User: The target is glutathione S-transferase: MQLYYAPNTISVAVAIALEEAGIEYETVEIDFAAKEQTGAAYGQINPKNRVPALAVEGGILTETGALLEYIADLAPDAGLRPQDPVRLARMREVMFYLASTMHVNHAHKLRGARWAKERTSWKDMQKMVPQTMSASCEYLSQFGLRGPFVLGDEISLADCYLYVVCTWLEGDGVNVADFPKIQNFMTAMEQRGSVRAVHAKGML

The starting nanobody, numbered sequentially along its chain, is: QLQLVESGGGLVQAGGSMRLSCAASGTGVGSSMGWHRQAPGKQRELVAKIARRLIFYDDSVKGRFTISRDNTKNTVYLQMNSLKVEDTAVYYCAARESSEGGPTYWGQGTQVTVSS

Predicted starting complex, target first:
């Protein structure tokens, strides 16, 4: 299976989950500096012009949260999803928050053209990113993180997603030291072989 | 854009030591910096890397090489001790731009030759 990714993007969360699952995969790096994600060749793979995309026997799958769930389906013994319905719902609650709110807020840093045509509007959006990303860290610190990981002492798919989002925080103007739970979460993830592997491969 | 300038390579006897330096200049200070090497006829491979608070070493250099970073000078160092003939390679400094999807920048490389 092939993962289409770019460095420092949310697509690396899929790689972390693949490493946690012990699934062999190939990577295809999309060159954002060369605008490859908007080129015709990549548009035939993912018409949304984004990473991640996962090429599997049945075709191309997209959307980070869906790919994470798919990986957990392929490796149920990896323990990436809890069986308890409430814990599973909380894992997904965090994953949907990341997809619909926190990542979207981060995107206002460099992707203002998705929402506005004027450069002055893009600059105005950028000014809000430290505030909106900090508000997300406050929410996650108080309600999202139940231990060293999202669900407590055990890793889940939500941690793969959250770790990559947290790597953006300092560049977004958030001092991670102000959020001890976030800092402890990142430290715990960075001790894992999966996270160390993606760093060693230059994906982060 | 980052620009990377390596220094410190050369000829050394097996068992000796050498220190490589890589100074980064320009905009978009890298989120990670490190060293790769390419021996004749082989692919470029990771030697050591600093990424945020993580330090990584290839197994073949663990305990012999030490990577460090001086953020005030935007410089990364590779201290190479107990050098072996197998360490002979061109050593490249690498940095990844901190922006999402940013490219990897490479130095021009510096030759390290370990003689028996």
């Amino acid at each position: 299976m092939q993962l289409y990714y770019a460095p420092n993007t949310i697509s690396v969360a899929v790689a972390i989950a693949l490493e946690e699952a012990g699934i062999e995969y190939e990577t295809v790096e999309i060159d954002f500096a060369a605008k490859e994600q908007t080129g015709a060749a990549y548009g035939q793979i993912n018409p949304k012009n984004r990473v991640p995309a996962l090429a599997v026997e049945g075709g191309i799958l997209t959307e980070t949260g869906a790919l994470l769930e798919y990986i957990a389906d392929l490796a149920p013994d990896a323990g990436l999803r809890p069986q308890d319905p409430v814990r599973l719902a909380r894992m997904r609650e965090v994953m949907f928050y990341l997809a619909s709110t926190m990542h979207v807020n981060h995107a206002h840093k460099l992707r203002g053209a998705r929402w506005a045509k004027e450069r002055t509007s893009w600059k105005d959006m950028q000014k809000m990113v430290p505030q909106t990303m900090s508000a997300s860290c406050e929410y996650l610190s108080q309600f999202g993180l139940r231990g060293p990981f999202v669900l407590g002492d055990e890793i889940s798919l939500a941690d793969c997603y959250l770790y990559v989002v947290c790597t953006w925080l300092e560049g977004d103007g958030v001092n991670v030291a102000d959020f001890p739970k976030i800092q402890n979460f990142m430290t715990a993830m960075e001790q894992r072989g999966s996270v160390r592997a993606v760093h060693a491969k230059g994906m982060l | 854009q980052l620009q990377l300038v390596e220094s410190g390579g050369g000829l050394v006897q097996a068992g000796g030591s050498m220190r490589l330096s890589c100074a980064a200049s320009g905009t978009g200070v890298g989120s990670s910096m490190g060293w790769h090497r390419q021996a004749p006829g082989k692919q470029r491979e990771l030697v050591a890397k600093i990424a945020r608070r993580l330090i990584f070493y290839d197994d073949s250099v663990k305990g012999r090489f030490t990577i460090s970073r001086d953020n005030t000078k935007n410089t990364v160092y590779l201290q190479m001790n107990s050098l072996k003939v197998e360490d002979t390679a061109v050593y490249y400094c690498a940095a990844r731009e901190s922006s999402e999807g940013g490219p990897t920048y490479w130095g021009q490389g510096t030759q390290v030759t370990v003689s028996s």

Expert: All structures and binding effects discussed here come from computational prediction, and none is measured.

User: Is the swap E100R predicted to make the nanobody a weaker binder?

Expert: Yes, far weaker in the prediction, so the starting design remains the current lead. E100, in CDR3, rests against the target's T9 and W168. With arginine there, the nanobody cannot be placed reliably on the target. A longer, positively charged side chain may fit this spot poorly.

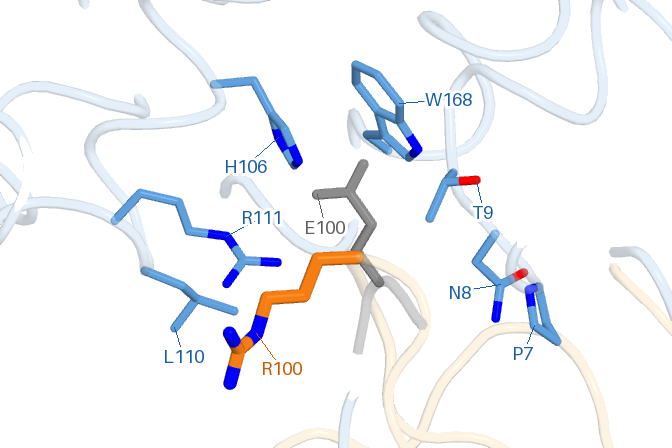
E100R is shown with the old side chain in gray, the new one in orange and target residues, including T9, R111 and W168, in blue. Each close-up shows one of several predicted models, with close polar atoms joined by dashes; the description keeps to bonds found in a majority of the models.

User: Does the K49S candidate show enhanced predicted affinity?

Expert: No, predicted affinity is diminished, and the swap is dropped. K49, in CDR2, lies against target H199 and hydrogen-bonds to the backbone of H199 and L204. Serine is probably too short to reach those atoms, though this candidate yields no dependable binding geometry to inspect.

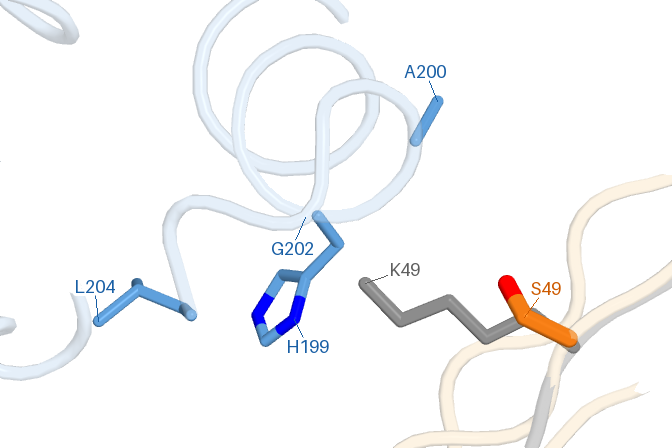
K49S is shown beside target residues H199, A200, G202 and L204.

User: Could R52Q give the nanobody a tighter hold?

Expert: No, the modelled hold stays similar, and arginine remains. In CDR2, R52 forms a salt bridge with target E170, whereas glutamine only grazes target T167 and M186. The binder's E97 also loses its backbone hydrogen bond to target N8. Neither lost interaction seems decisive in this design.

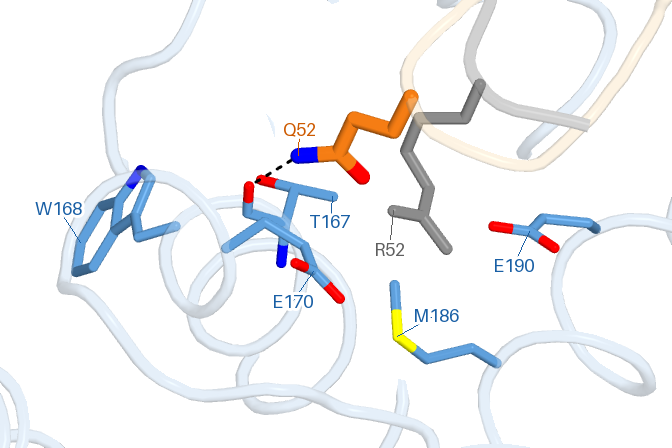
R52Q is shown with target residues T167, E170 and M186.

User: How does R53T rank against the current lead?

Expert: The candidate is predicted to bind far more strongly and becomes the current lead. This CDR2 position trades a salt bridge with target E190 for a hydrogen bond to the same residue. Its neighbours gain too: R52 now touches target E190 and hydrogen-bonds to target T187, while L54 meets target R196. The smaller, neutral threonine may let the whole loop settle closer.

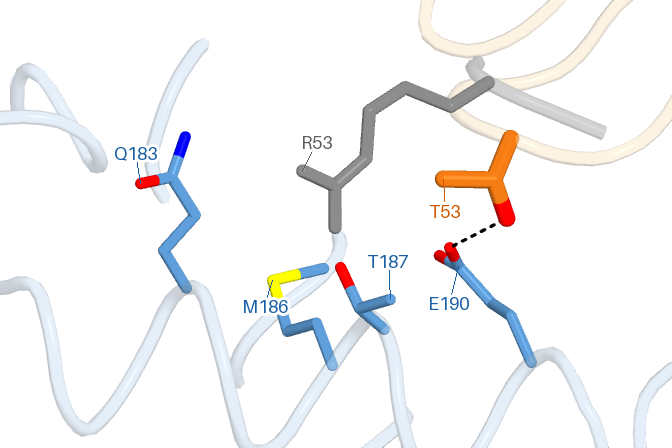
R53T is shown near target residues M186, T187 and E190.

User: Does R52H weaken this new lead?

Expert: Yes, computed binding is much weaker, so R52 stays. Arginine now lies along the target's M186 and E190, with a hydrogen bond to T187 and a salt bridge to E190. Histidine manages only a faint contact with target T167, plausibly because it lacks arginine's reach and dependable positive charge.

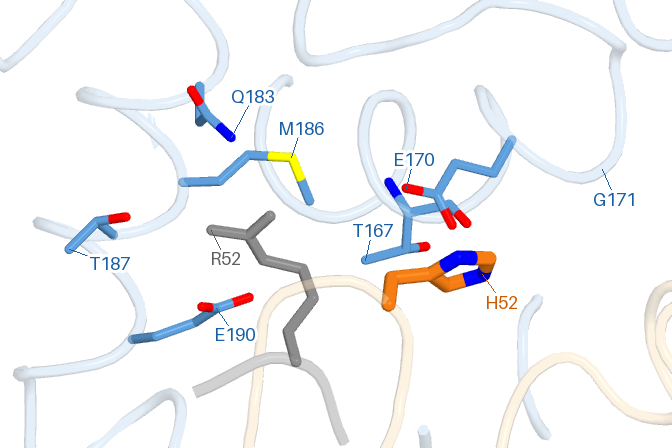
R52H is shown among target residues T167, M186, T187 and E190.

User: Does F56L enhance affinity over the current lead?

Expert: Yes, predicted affinity is enhanced, and F56L is carried forward with R53T. Phenylalanine at this CDR2 position contacts target H199 and A200, and leucine keeps both while adding R196. The binder's L54 also reaches target V195, and its I55 backbone hydrogen-bonds to target R196. A smaller hydrophobic side chain may nest against this helix more easily than a rigid ring.

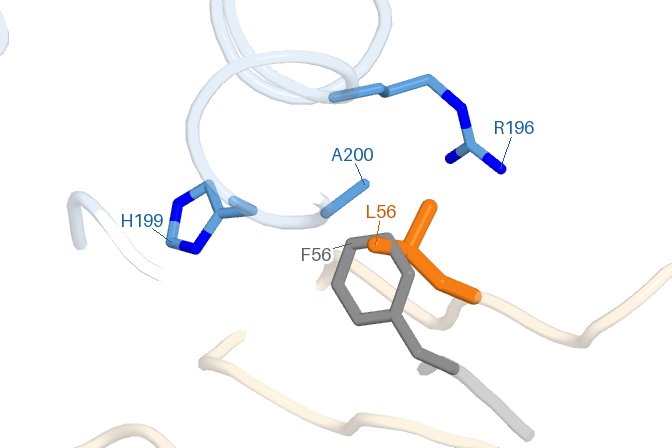
F56L is shown against target residues R196, H199 and A200.

User: Could S99G tighten the hold on the target?

Expert: No, the expected hold is about the same, and the swap is set aside. Serine and glycine both merely brush target N8 from CDR3, which suggests this side chain contributes little. The backbone hydrogen bond from binder E97 to target N8 disappears without an evident cost.

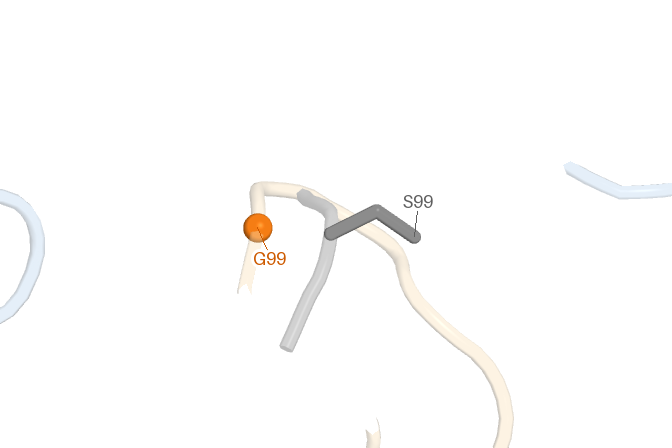
S99G is shown with no target residue close enough to be drawn.

User: Which binds more strongly, the A51T candidate or the current lead?

Expert: The current lead, by a wide predicted margin, so A51 stays. Either residue at this CDR2 position only skims target H199. Next door, however, R52 loses its contacts with target M186, T187 and the surface of E190, and touches E170 instead. Framework residue L46 gains contact with target A200. The branched threonine may act indirectly, by disturbing how the loop presents R52.

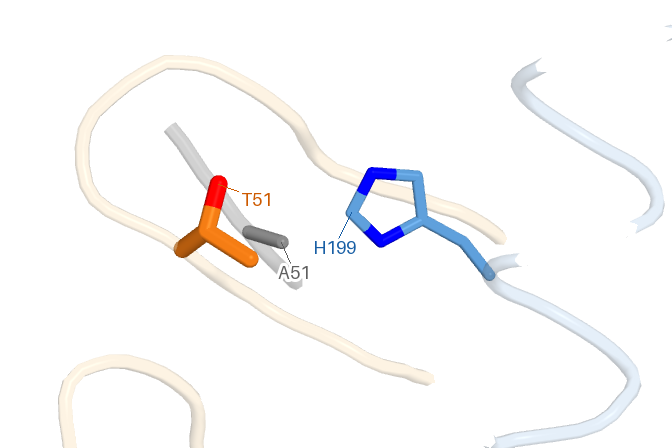
A51T is shown next to target residue H199.

User: Does E100S make the nanobody a weaker binder?

Expert: No, predicted binding is essentially unchanged, and E100 is retained. Glutamate touches the target's N8, T9 and W168 and hydrogen-bonds to H106. Serine sits against target H106 and W168, hydrogen-bonds to the N8 backbone and uses its own backbone to bond with R111. A negative charge therefore seems dispensable here.

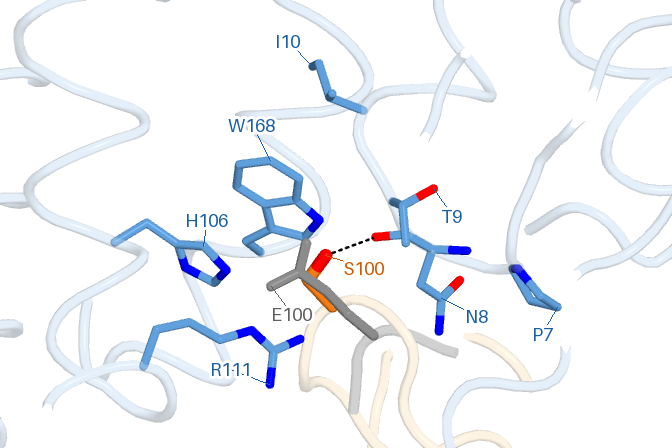
E100S is shown with target residues N8, H106, R111 and W168.

User: Does the G101N candidate show higher affinity than the current lead?

Expert: No, computed affinity is comparable, so glycine stays. G101, in CDR3, makes a backbone-to-backbone hydrogen bond with target P7. Asparagine keeps it, adds another with target N8 and touches target T9 and F32. Elsewhere, binder S98 bonds to the target's G171 backbone and binder E100 leans on target H106, while binder R96 leaves target P7. The extra contacts bring no clear predicted benefit.

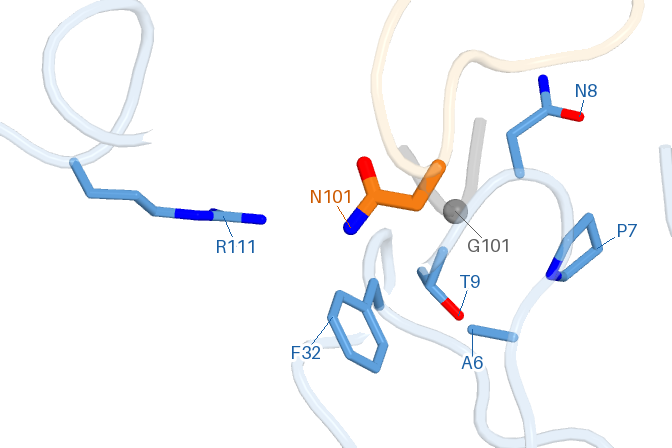
G101N is shown near target residues P7, N8, T9 and F32.

User: Could K49S give a tighter hold now that R53T and F56L are present?

Expert: No, the modelled hold is far looser, and lysine is kept. Its hydrogen bonds to the backbone of target H199 and L204 vanish, and serine finds no lasting partner. Binder L54 also loses target V195, although the S99 backbone gains a bond to target N8. Both tests of this swap suggest that lysine's long reach to the target backbone matters.

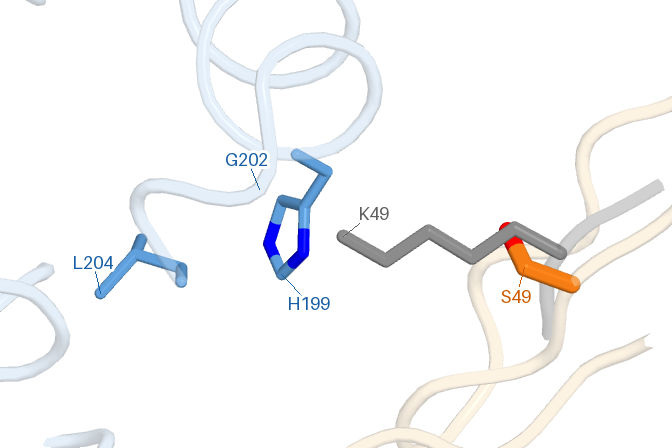
K49S is shown with target residues H199, G202 and L204.

User: Where does E100T rank against the current lead?

Expert: They look equivalent in the prediction, so the lead is unchanged. Threonine preserves glutamate's contacts with target N8, T9 and W168. It rests against target H106 instead of hydrogen-bonding to it, and bonds to target R111 through both backbone and side chain. As with serine, a small polar residue seems an adequate substitute, where arginine is not.

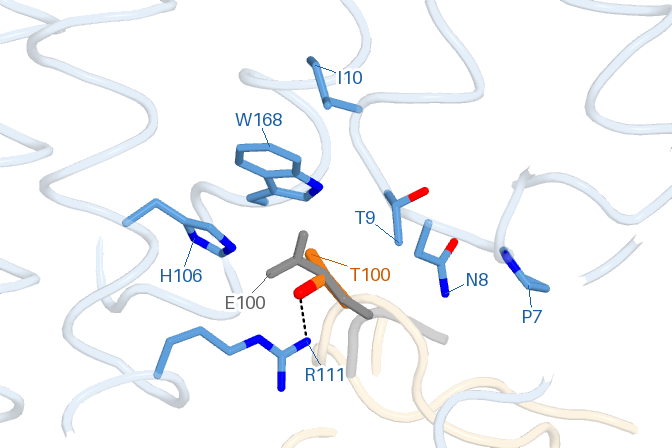
E100T is shown among target residues N8, T9, H106, R111 and W168.

User: Does R52H weaken binding with F56L in place?

Expert: Yes, predicted binding is weaker, and the swap is again left out. This time histidine keeps arginine's contact with target M186 and E190 and hydrogen-bonds to E190. The salt bridge and the bond to target T187 are missing, however, and binder L54 loses target V195. Histidine appears to replace only part of what arginine supplies.

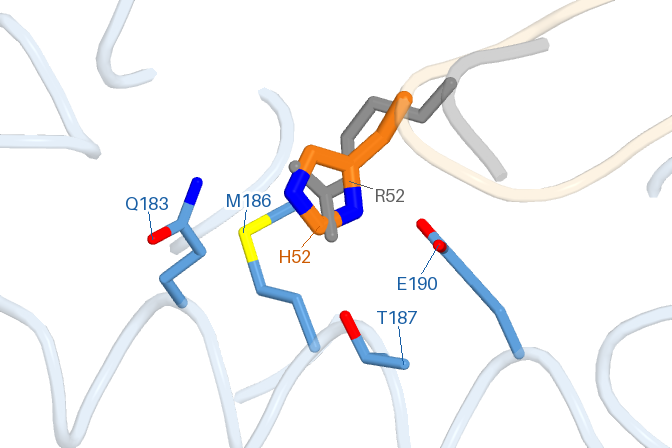
R52H is shown beside target residues Q183, M186, T187 and E190.

User: Is affinity enhanced in the G101D candidate?

Expert: No, expected affinity is comparable, and G101 remains. Aspartate gives up the backbone bond with target P7 but forms a salt bridge with target R111 and touches target F32. Binder S98 gains a bond to the target's G171 backbone, while binder R96 loses contact with P7. These gains and losses may roughly cancel.

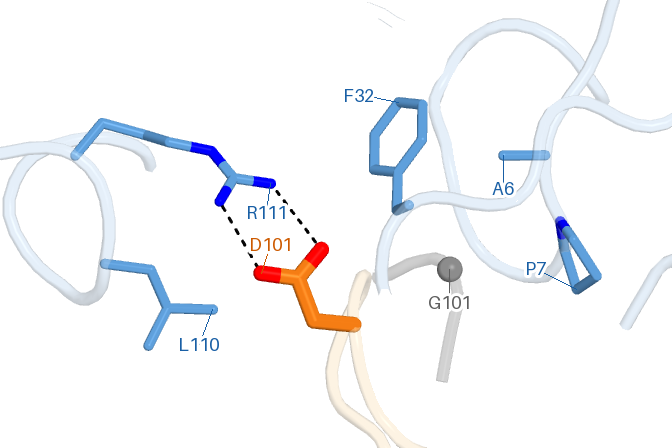
G101D is shown with target residues P7, F32 and R111.

User: Could R52Y help the nanobody grip more tightly?

Expert: No, the predicted grip is looser, so arginine stays. Tyrosine lies against target Q183 and M186 and hydrogen-bonds to Q183, but lacks arginine's links to T187 and E190. The binder's L54 backbone gains a bond to target E190, and its E100 settles against target H106. Those additions apparently cannot make up for the charged, hydrogen-bonding tip of arginine.

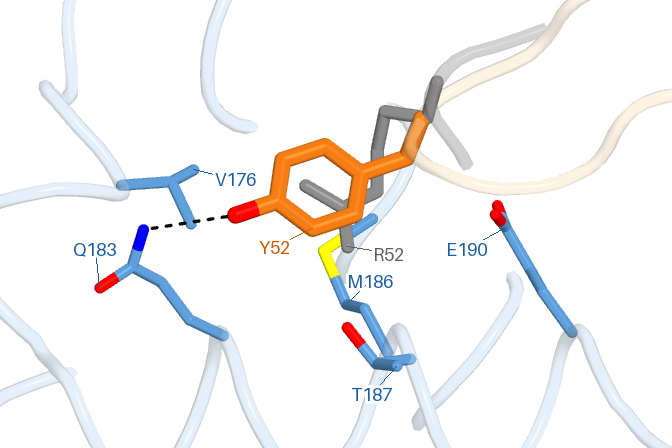
R52Y is shown near target residues Q183, M186, T187 and E190.

User: Between L54R and the current lead, which binds more strongly?

Expert: The current lead is computed to be far stronger and is kept. L54, in CDR2, nestles among target E190, V195, R196 and H199. Arginine instead touches target M186 and pairs with E190, and the nanobody shifts on the target. Binder R52 loses target M186 and T187 while its backbone bonds to E170. Binder K49 moves its bond from the backbone of target H199 to the side chain, and binder L46 meets target A200. Leucine's compact hydrophobic shape probably helps seat the whole loop.

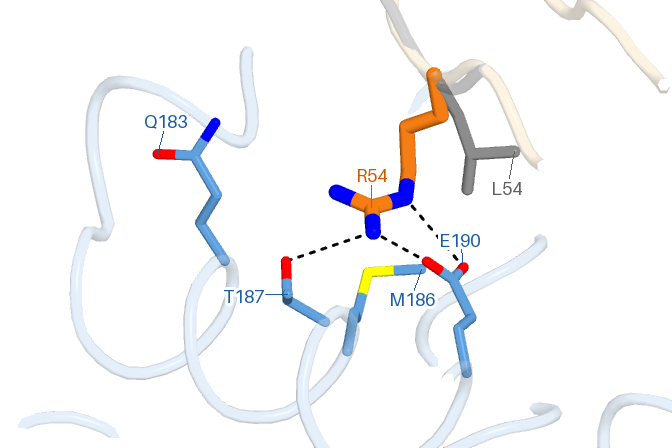
L54R is shown with target residues M186, T187 and E190, with the old binder laid onto the new pose.

User: Does S31F make the nanobody a weaker binder?

Expert: No, it is predicted to be a stronger one, and this candidate becomes the current lead. S31, in CDR1, has no persistent contact with the target. Phenylalanine reaches the target's T167 and M186, and binder E100 gains a hydrogen bond to target H103. The ring plausibly covers nonpolar surface that serine is too small and polar to use.

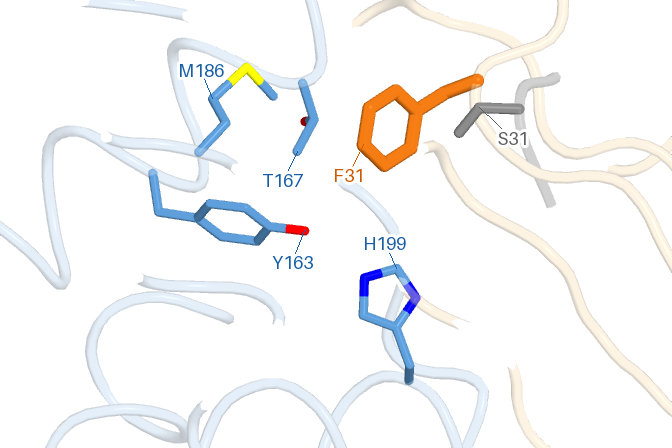
S31F is shown with target residues Y163, T167, M186 and H199.

User: Does G102A enhance affinity over this lead?

Expert: No, modelled affinity is comparable, so glycine is retained. G102, in CDR3, hardly reaches target N8, and alanine makes only glancing contact with target P7 and N8. Binder S98 and E100 come to rest against target E170 and H106, respectively, without a clear effect. The added methyl group seems merely tolerated.

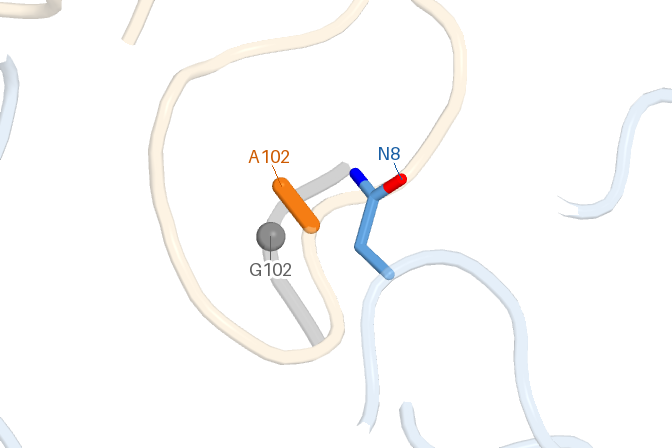
G102A is shown beside target residue N8.

User: Which design comes out best overall?

Expert: The nanobody carrying S31F, R53T and F56L, which is predicted to bind far better than the start and has a confidently modelled interface. Its sequence is: QLQLVESGGGLVQAGGSMRLSCAASGTGVGFSMGWHRQAPGKQRELVAKIARTLILYDDSVKGRFTISRDNTKNTVYLQMNSLKVEDTAVYYCAARESSEGGPTYWGQGTQVTVSS

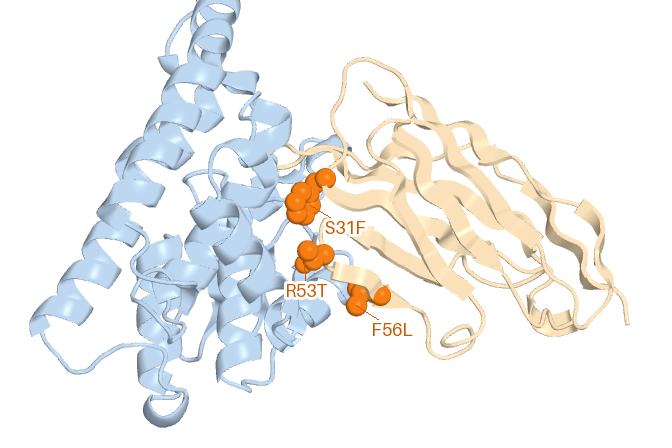
The whole final complex is shown with the target in pale blue, the binder in pale orange and the side chains that differ from the start as orange spheres.

User: What does this target want from a binder?

Expert: The predictions favor a CDR2 fitted closely to the target surface from M186 to L204. On the binder, that means a long lysine at 49 to reach the backbone of target H199 and L204, and a small alanine at 51. A compact, polar threonine at 53 goes with arginine at 52, both engaging target E190. Glutamine matches arginine at 52 before R53T, but is untested afterwards.

They also favor leucines at binder positions 54 and 56, which together cover target V195, R196, H199 and A200, and a phenylalanine ring at 31 against target T167 and M186. CDR3 adds hydrogen bonds around target N8 and is more forgiving: glutamate, serine and threonine serve similarly at 100, and the swaps tried at 99, 101 and 102 change little.

The predictions argue against shortening the binder's K49 to serine, enlarging A51 to threonine, replacing R52 with histidine or tyrosine, and putting arginine at 54 or 100. A new salt bridge alone is no guarantee of stronger predicted binding, especially when it comes at the expense of the close fit of CDR2.